# Side-chain swaps in a minibinder against a heme iron utilization protein

The target was a heme iron utilization protein from Alphaproteobacteria.

Target sequence: MTIDDREKSSGLIVRRLIRTSCSAALATVDGESSGTPYASMVLTACTLDGSPLMLLSDLARHSRNLGADARASILFGKLGSEALNQTRATVIGRIEQADDELARARFLRRHANARDQMMFADFRLYRMHVESVHFIAGFGRIETLPADDVVLNGPDHSALAAAEQDIVDHMNSDHGDAVHAYAHILADRHGKDWEMIGIDPEGIDLMRFDADARVDFTQPVEDPQSARAELVRLAKAARNQAHN

Starting binder: MKKSEIKKIVKELKIEDKEEAEEGKKQLREDKSLSEDDKEDIRAEIRSKHMFFGFFDEQYGDVLQE

Structure prediction before any mutation:
């Protein structure tokens, strides 16, 4: 493998980190405490273009903070004893309520374990408008990125977003063996009851109640027809790989 | 929704989740027919329920204090 021919863009790496995260640390400005930084843990998802989504109670301190000052940052990364050796990103921007039923559905599919609790009347969907990202990929790769490198461009995603639920339902109802193969063969996962929970221009997301996985497409898809064709191609690839 | 209603609903959900977790622990102790995959699924579900108590504490912390 040649080093120069295979290097992924920093924007793609950050967008993938956002797409594969289920939680993150949120920093808000606490106007009730003279602008003191306030950190909290939140569950996360993202739009098809990679903009972070959160479902937040009106009664939460971070929601009151955002109502007074929309400036925020979100730290994505897996923490633990090796945290500083792992990829992480501080995503900076403004977080506001979003009235987007399709994005809400994406969030709830990723967080099905808490779906009933998240249906309380005081929960609102919030979306970050990304302004910049500070990215650290371990071992000295450190970059500040403009939003346009991280959030996918293009209104063409609206047709795919509108079809997403039908695609997910069809795959889970009628093609459970393909979904299992995506998780086990293409994503190197174990366990049963894997479900597809999302599709975006760059890949699919899979989940079982205690684990998640992602399969990236080799080329982006922008409409439901090409998305379905790519799912057929991936199923064939998984079957061929399993027989080897 | 009123704060008192939130407290009541959250308390009831935590009790229900604890009861489901205890049933899973009983199954792990008592059902000798479970495969290792089945056992790990039960353990993972118990862990998942515990994680969602933290979600409520984070969102409703000011309401739930005391």
């Amino acid at each position: 493998m040649t080093i120069d021919d295979r290097e992924k863009s920093s924007g793609l790496i950050v967008r993938r980190l956002i797409r594969t995260s289920c939680s993150a640390a949120l920093a808000t400005v606490d106007g009730e405490s003279s602008g003191t930084p306030y950190a909290s843990m939140v569950l996360t998802a993202c739009t098809l273009d990679g903009s972070p989504l959160m479902l937040l109670s009106d009664l939460a301190r971070h929601s009151r903070n955002l109502g007074a000052d929309a400036r925020a940052s979100i730290l994505f990364g897996k923490l633990g004893s090796e945290a500083l050796n792992q990829t992480r990103a501080t995503v900076i921007g403004r977080i506001e309520q979003a009235d987007d039923e399709l994005a809400r559905a994406r969030f709830l599919r990723r967080h099905a374990n808490a779906r009933d609790q998240m249906m309380f009347a005081d929960f609102r969907l919030y979306r970050m408008h990304v302004e910049s990202v500070h990215f650290i990929a371990g071992f000295g790769r450190i970059e500040t990125l403009p939003a346009d490198d991280v959030v996918l461009n293009g209104p063409d995603h609206s047709a795919l977003a509108a079809a997403e639920q039908d695609i997910v339902d069809h795959m889970n109802s009628d093609h459970g063996d393909a979904v299992h193969a995506y998780a086990h063969i293409l994503a190197d996962r174990h366990g049963k009851d894997w479900e597809m929970i999302g599709i975006d221009p760059e890949g699919i997301d899979l989940m079982r109640f205690d684990a998640d996985a992602r399969v990236d497409f080799t080329q982006p898809v922008e409409d439901p027809q090409s998305a379905r064709a790519e799912l057929v191609r991936l199923a064939k690839a998984a079957r061929n790989q399993a027989h080897n | 929704m009123k704060k008192s209603e939130i407290k009541k609903i959250v308390k009831e959900l935590k009790i229900e989740d604890k009861e489901e977790a205890e049933e899973g622990k009983k199954q792990l102790r008592e059902d000798k027919s479970l495969s290792e995959d089945d056992k790990e699924d039960i353990r993972a579900e118990i862990r998942s329920k515990h994680m969602f108590f933290g979600f409520f504490d984070e969102q409703y912390g000011d309401v739930l204090q005391e």

All structures and binding changes described here were computed predictions, not measurements.

Round 1. For the F55L+E58D variant, binding was expected to be far weaker than the starting design's. On the binder's second helix, F55 had rested against the target's hydrophobic L43, M118 and F123, while E58 had touched target S40 and M41 and hydrogen-bonded to the M41 backbone. The variant could not be placed reliably on the target. Both side chains became smaller and may have lost their reach, but neither swap could be blamed alone. The starting design stayed.

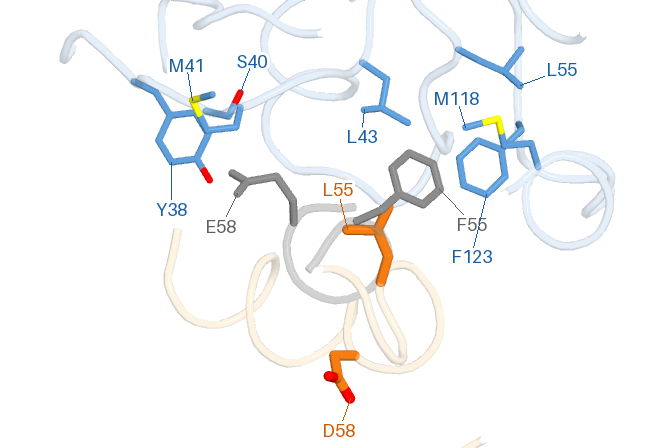
F55L+E58D laid onto the earlier pose, with old side chains gray, new ones orange, and target residues, including M41, L43 and F123, blue. Dashes in these pictures mark polar contacts in a single prediction; the text goes by what most predictions agree on, which may be fewer bonds.

Round 2. With S35T, the predicted strength of binding persisted. Neither serine nor threonine made a lasting target contact from this binder loop, so the extra methyl group probably had nothing to act on. The swap was not kept.

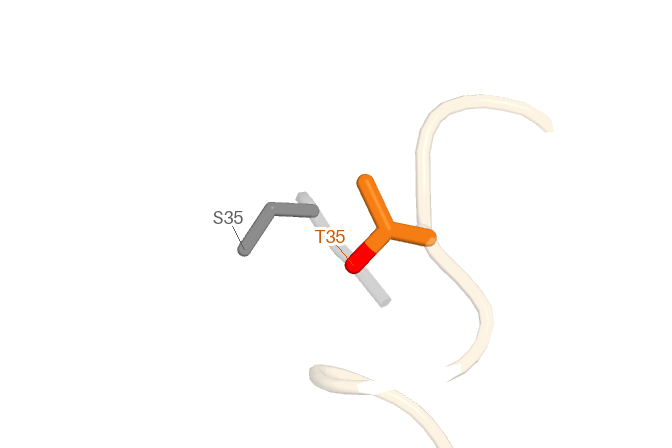
S35T, with no target residue near enough to draw.

Round 3. For D41K+F55H, predicted affinity came out roughly flat. On the second helix, K41 lost the aspartate's salt bridge to target R208 but still touched target F209. H55 stayed against target L43 and exchanged the M118 and F123 contacts for a hydrogen bond to target Q117. Contacts also shifted around binder E40, Q59 and V63, so gains may have offset losses. Neither swap was carried forward.

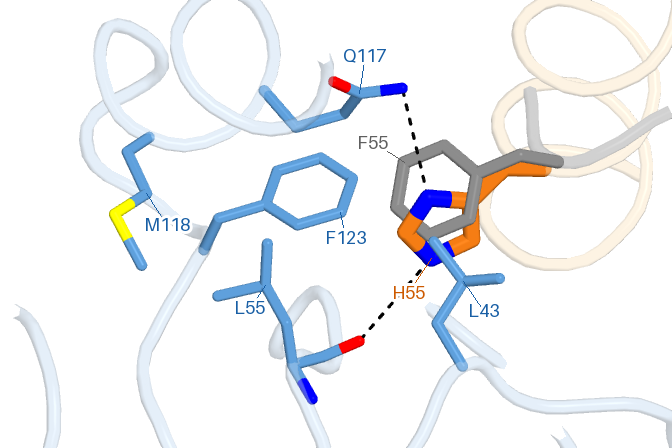
F55H beside target L43, Q117, M118 and F123.

Round 4. The F55M+E58D variant was assessed next, and its modelled binding was far weaker than that of the best design so far. No dependable pose emerged to show whether methionine could replace the ring against target L43, M118 and F123. The pair was dropped. Sharing E58D with round 1 cast suspicion on aspartate, which might be too short to reach target M41, but position 55 had changed both times too.

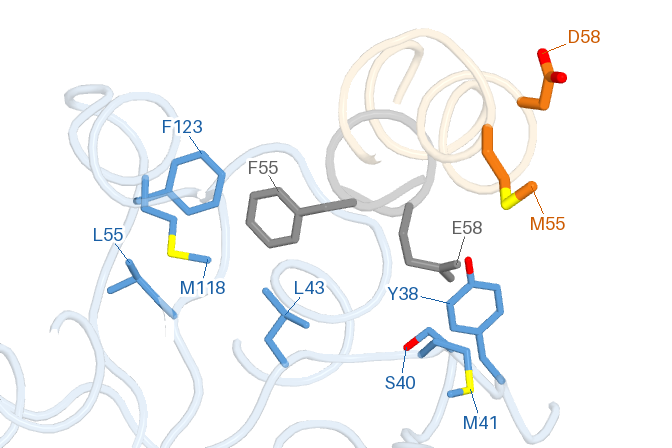
F55M+E58D laid onto the earlier pose, near target S40, M41, L43 and M118.

Round 5. F55D was examined alone, and it greatly diminished predicted binding. This variant also lacked a trustworthy pose and was discarded. A charged carboxylate is costly to remove from water, and the greasy target patch that had held F55 probably offered little in return.

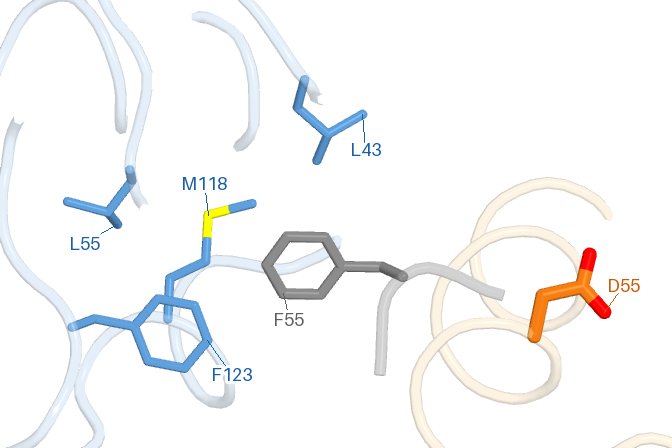
F55D laid onto the earlier pose, among target L43, L55, M118 and F123.

Round 6. D17W+F52L on the binder sent predicted binding sharply up. On the first helix, D17 had only grazed target Q117, whereas the broad tryptophan ring lay against it. On the second, L52 kept the phenylalanine's contact with target A114 and traded target N113 for Q117. Among other shifts, binder R47 gained a salt bridge to target D210 while binder D41 lost its bridge to target R208. Better coverage of Q117 may have helped, though the credit could not be divided. This became the best design so far.

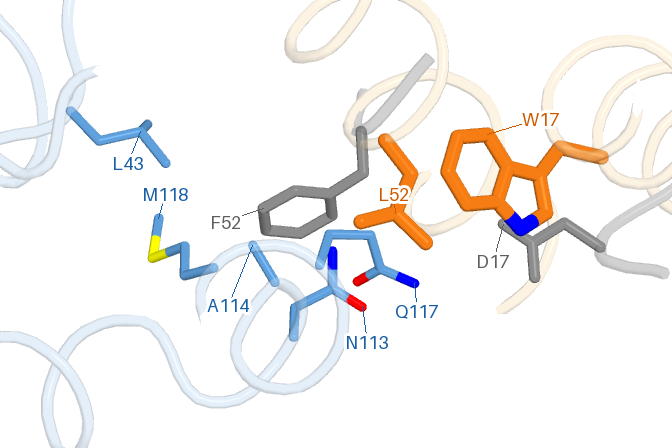
D17W+F52L near target N113, A114 and Q117.

Round 7. For W17H+Q59T, binding was expected to be weaker than that of the best design so far. H17 hydrogen-bonded to target Q117 in place of the tryptophan's packing. On the second helix, Q59 had hydrogen-bonded to the target's H62 and S57 backbone and, through its own backbone, to target A60. T59 kept only the contact with target F123. Losing that network was a plausible cause, although the smaller ring at 17 may also have mattered. Both swaps were dropped.

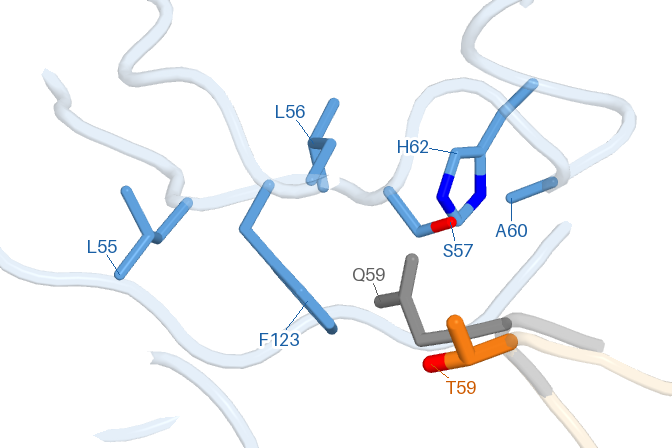
Q59T among target S57, A60, H62 and F123.

Round 8. With S48I, the predicted strength of binding grew. On the second helix, serine had hydrogen-bonded to target N113; isoleucine instead nestled against both N113 and target F209. The added nonpolar contact apparently outweighed a hydrogen bond that water could also supply. S48I joined the best design so far.

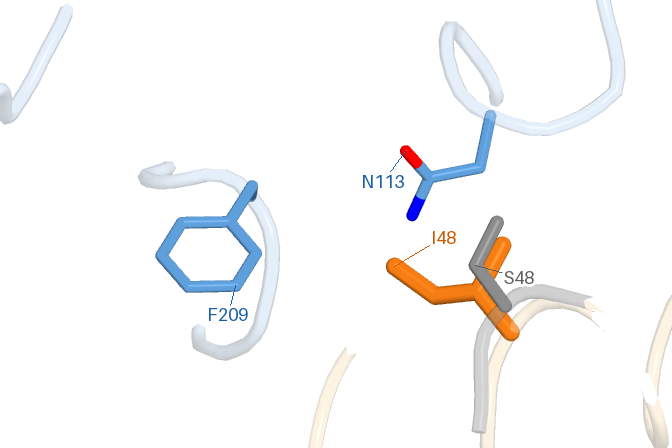
S48I with target N113 and F209.

Round 9. For W17L+L52E, predicted affinity went down. L17 had no stable target contact where tryptophan had covered target Q117. E52 hydrogen-bonded to Q117 but gave up the leucine's contact with target A114. As in round 7, a hydrogen bond to Q117 accompanied a loss, hinting that this area preferred packing, though neither round isolated the effect. The pair was set aside.

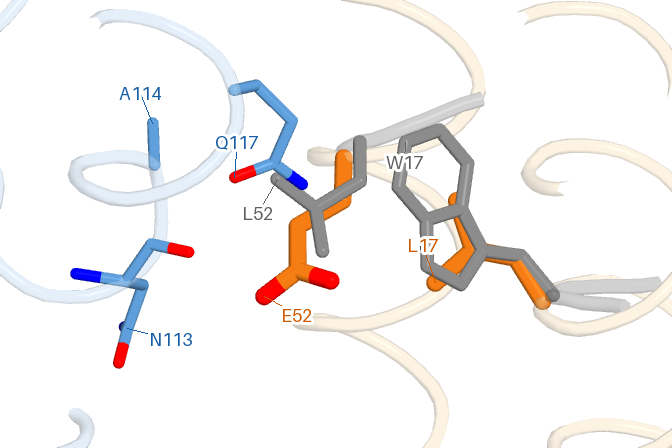
W17L+L52E beside target N113, A114 and Q117.

Round 10. The variant assessed here was F55I+Y60E, and its computed binding was far weaker than that of the best design so far. I55 still met target L43, M118 and F123. Further along the second helix, Y60 had lain against target S57, L59, D122 and F123 and hydrogen-bonded to D122, whereas E60 merely brushed target L59 and A60. Replacing a ring with a negative charge near D122 seemed the likelier cause, although the swaps were not separated. Neither was kept.

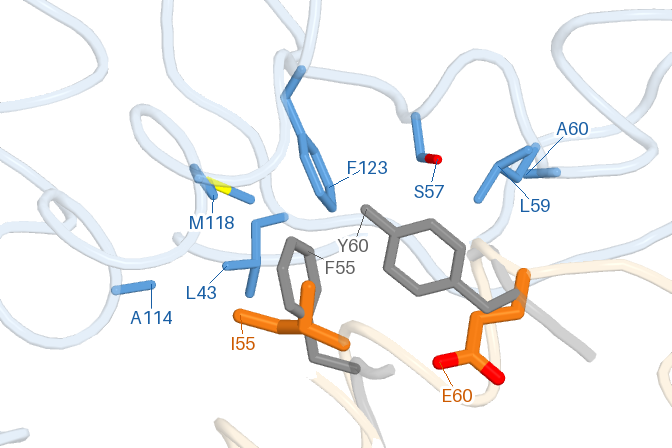
F55I+Y60E with target L43, L59, A60, M118 and F123.

Round 11. R47K+Y60R was examined, and predicted binding was greatly diminished. On the second helix, K47 lost what had by then become a faint contact with target D210. R60 formed a salt bridge to target D122, hydrogen-bonded to target Q117 and still touched target F123, but left the target's S57 and L59. Binder F55, F56 and E58 also lost contacts. The new charge pairing apparently could not make up for the disturbed fit, and the variant was discarded.

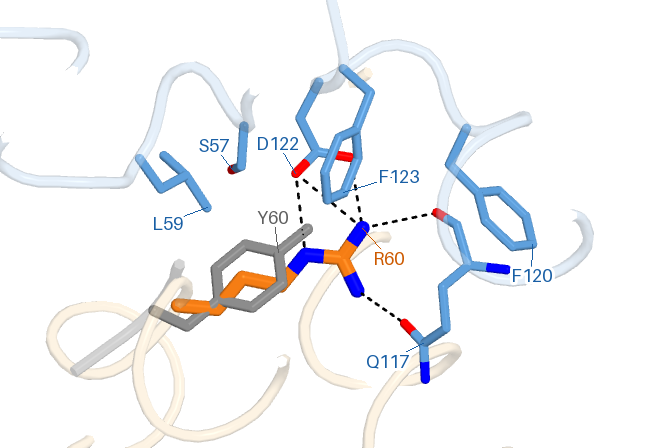
Y60R near target L59, Q117, D122 and F123.

Round 12. Q59M+V63Y on the binder left predicted binding about level with the best design so far. M59 kept the backbone hydrogen bond to target A60 and fitted against target L56, S57, H62 and F123, so packing may have stood in for the glutamine's other hydrogen bonds. Near the end of the second helix, Y63 touched target L59 as valine had. The pair was not adopted.

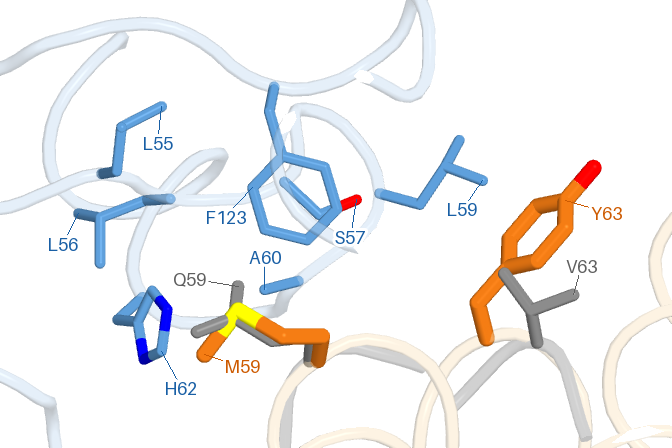
Q59M+V63Y among target L56, S57, L59, H62 and F123.

Round 13. For V63L, binding was expected to be stronger than that of the best design so far. Valine had sat against target L59, while leucine only skimmed it, so the contacts did not explain the gain. Leucine generally suits a helix better than valine does, which may have steadied this end of the binder. The swap was carried forward.

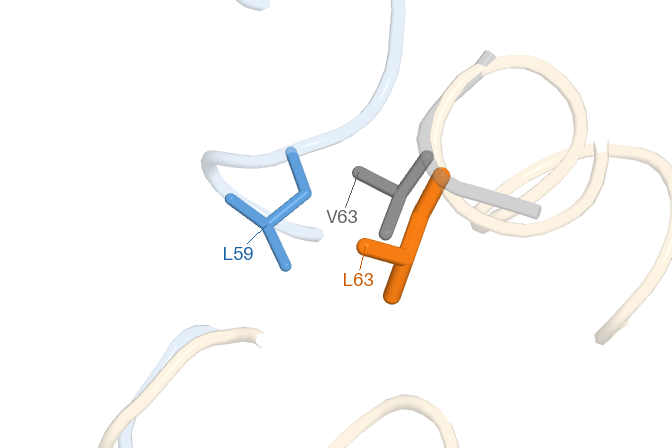
V63L beside target L59.

Round 14. With Y60L, the predicted strength of binding shrank. Leucine kept the contact with target L59 but lost those with target S57, D122 and F123, including the hydrogen bond to D122. This lone swap suggested that hydrophobicity was not enough without the tyrosine's ring, its hydroxyl or both. Y60 stayed.

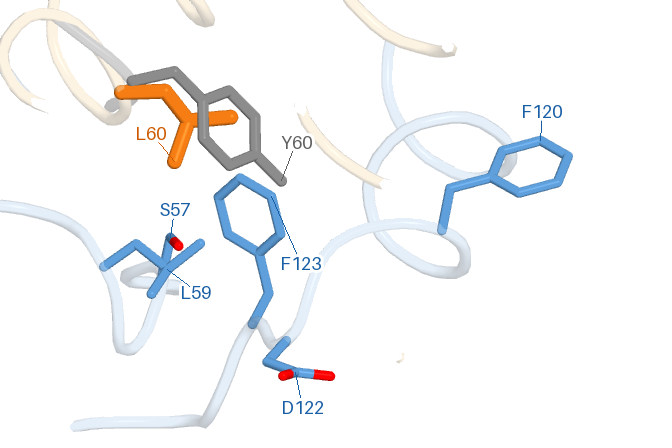
Y60L with target S57, L59, D122 and F123.

Round 15. For F55L, predicted affinity was essentially flat. Leucine still reached target L43 and M118, though not F123, and binder L52 picked up target Q117. A smaller nonpolar side chain thus seemed adequate, but the swap was not kept. The result pointed toward E58D as the trouble in rounds 1 and 4, with the caveat that the binder had since changed elsewhere.

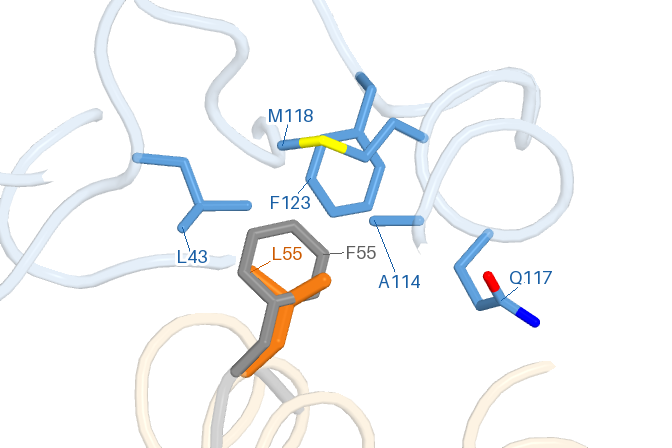
F55L among target L43, Q117, M118 and F123.

Round 16. When Q59R was assessed, its modelled binding was far weaker than that of the best design so far. No reliable pose was found, leaving the new contacts unknown. Arginine's length and charge may have been hard to accommodate among target S57, A60, H62 and F123, where neutral glutamine and methionine had both fitted. Q59 stayed.

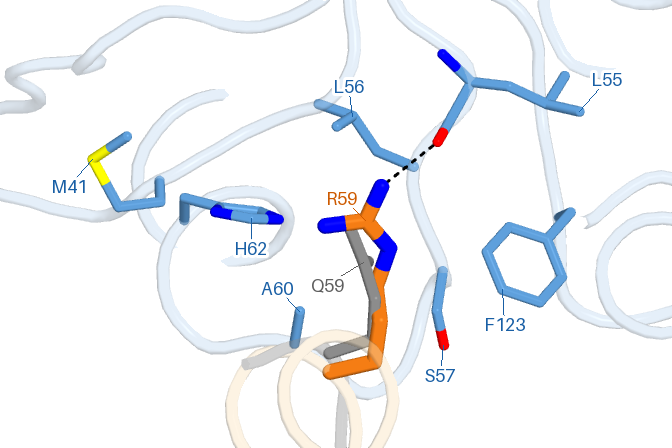
Q59R laid onto the earlier pose, near target S57, A60, H62 and F123.

The best design overall came from round 13. It carried D17W+S48I+F52L+V63L and was predicted to bind far more strongly than the start, with a confidently modelled interface.

Final binder: MKKSEIKKIVKELKIEWKEEAEEGKKQLREDKSLSEDDKEDIRAEIRIKHMLFGFFDEQYGDLLQE

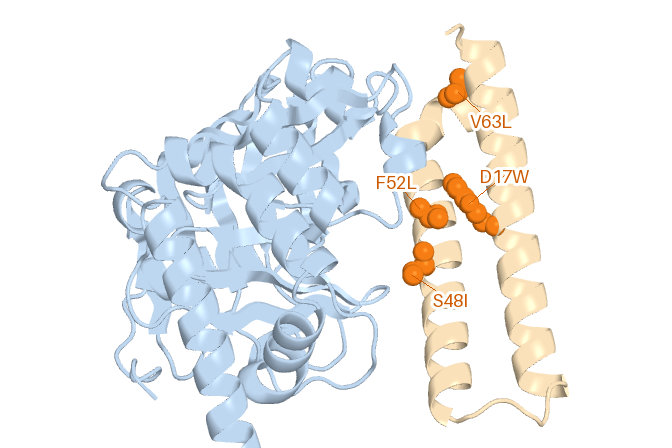
The whole final complex, with the target pale blue, the binder pale orange and the side chains that differ from the start as orange spheres.

The predictions favored an interface carried mainly by the binder's second helix, especially positions 55 to 60. Position 55 suited an uncharged side chain against target L43 and its neighbors: phenylalanine or leucine, with histidine tolerated in a paired swap. Position 58 was safest as glutamate beside target M41. Position 59 suited a neutral, unbranched side chain, glutamine or perhaps methionine, and position 60 did best as tyrosine, spanning target L59, D122 and F123. The binder's D41, R47 and D62 added salt bridges in the final model, although the D41 bridge appeared dispensable.

Around that core, the predictions favored isoleucine at 48 against target N113 and F209, leucine at 63, and tryptophan at 17 together with leucine at 52 over target Q117 and A114. They argued against aspartate at 55, arginine at 59 and leucine at 60. On the less direct evidence of paired swaps, they also disfavored aspartate at 58, threonine at 59, either charge at 60, and giving up the packing at 17 and 52.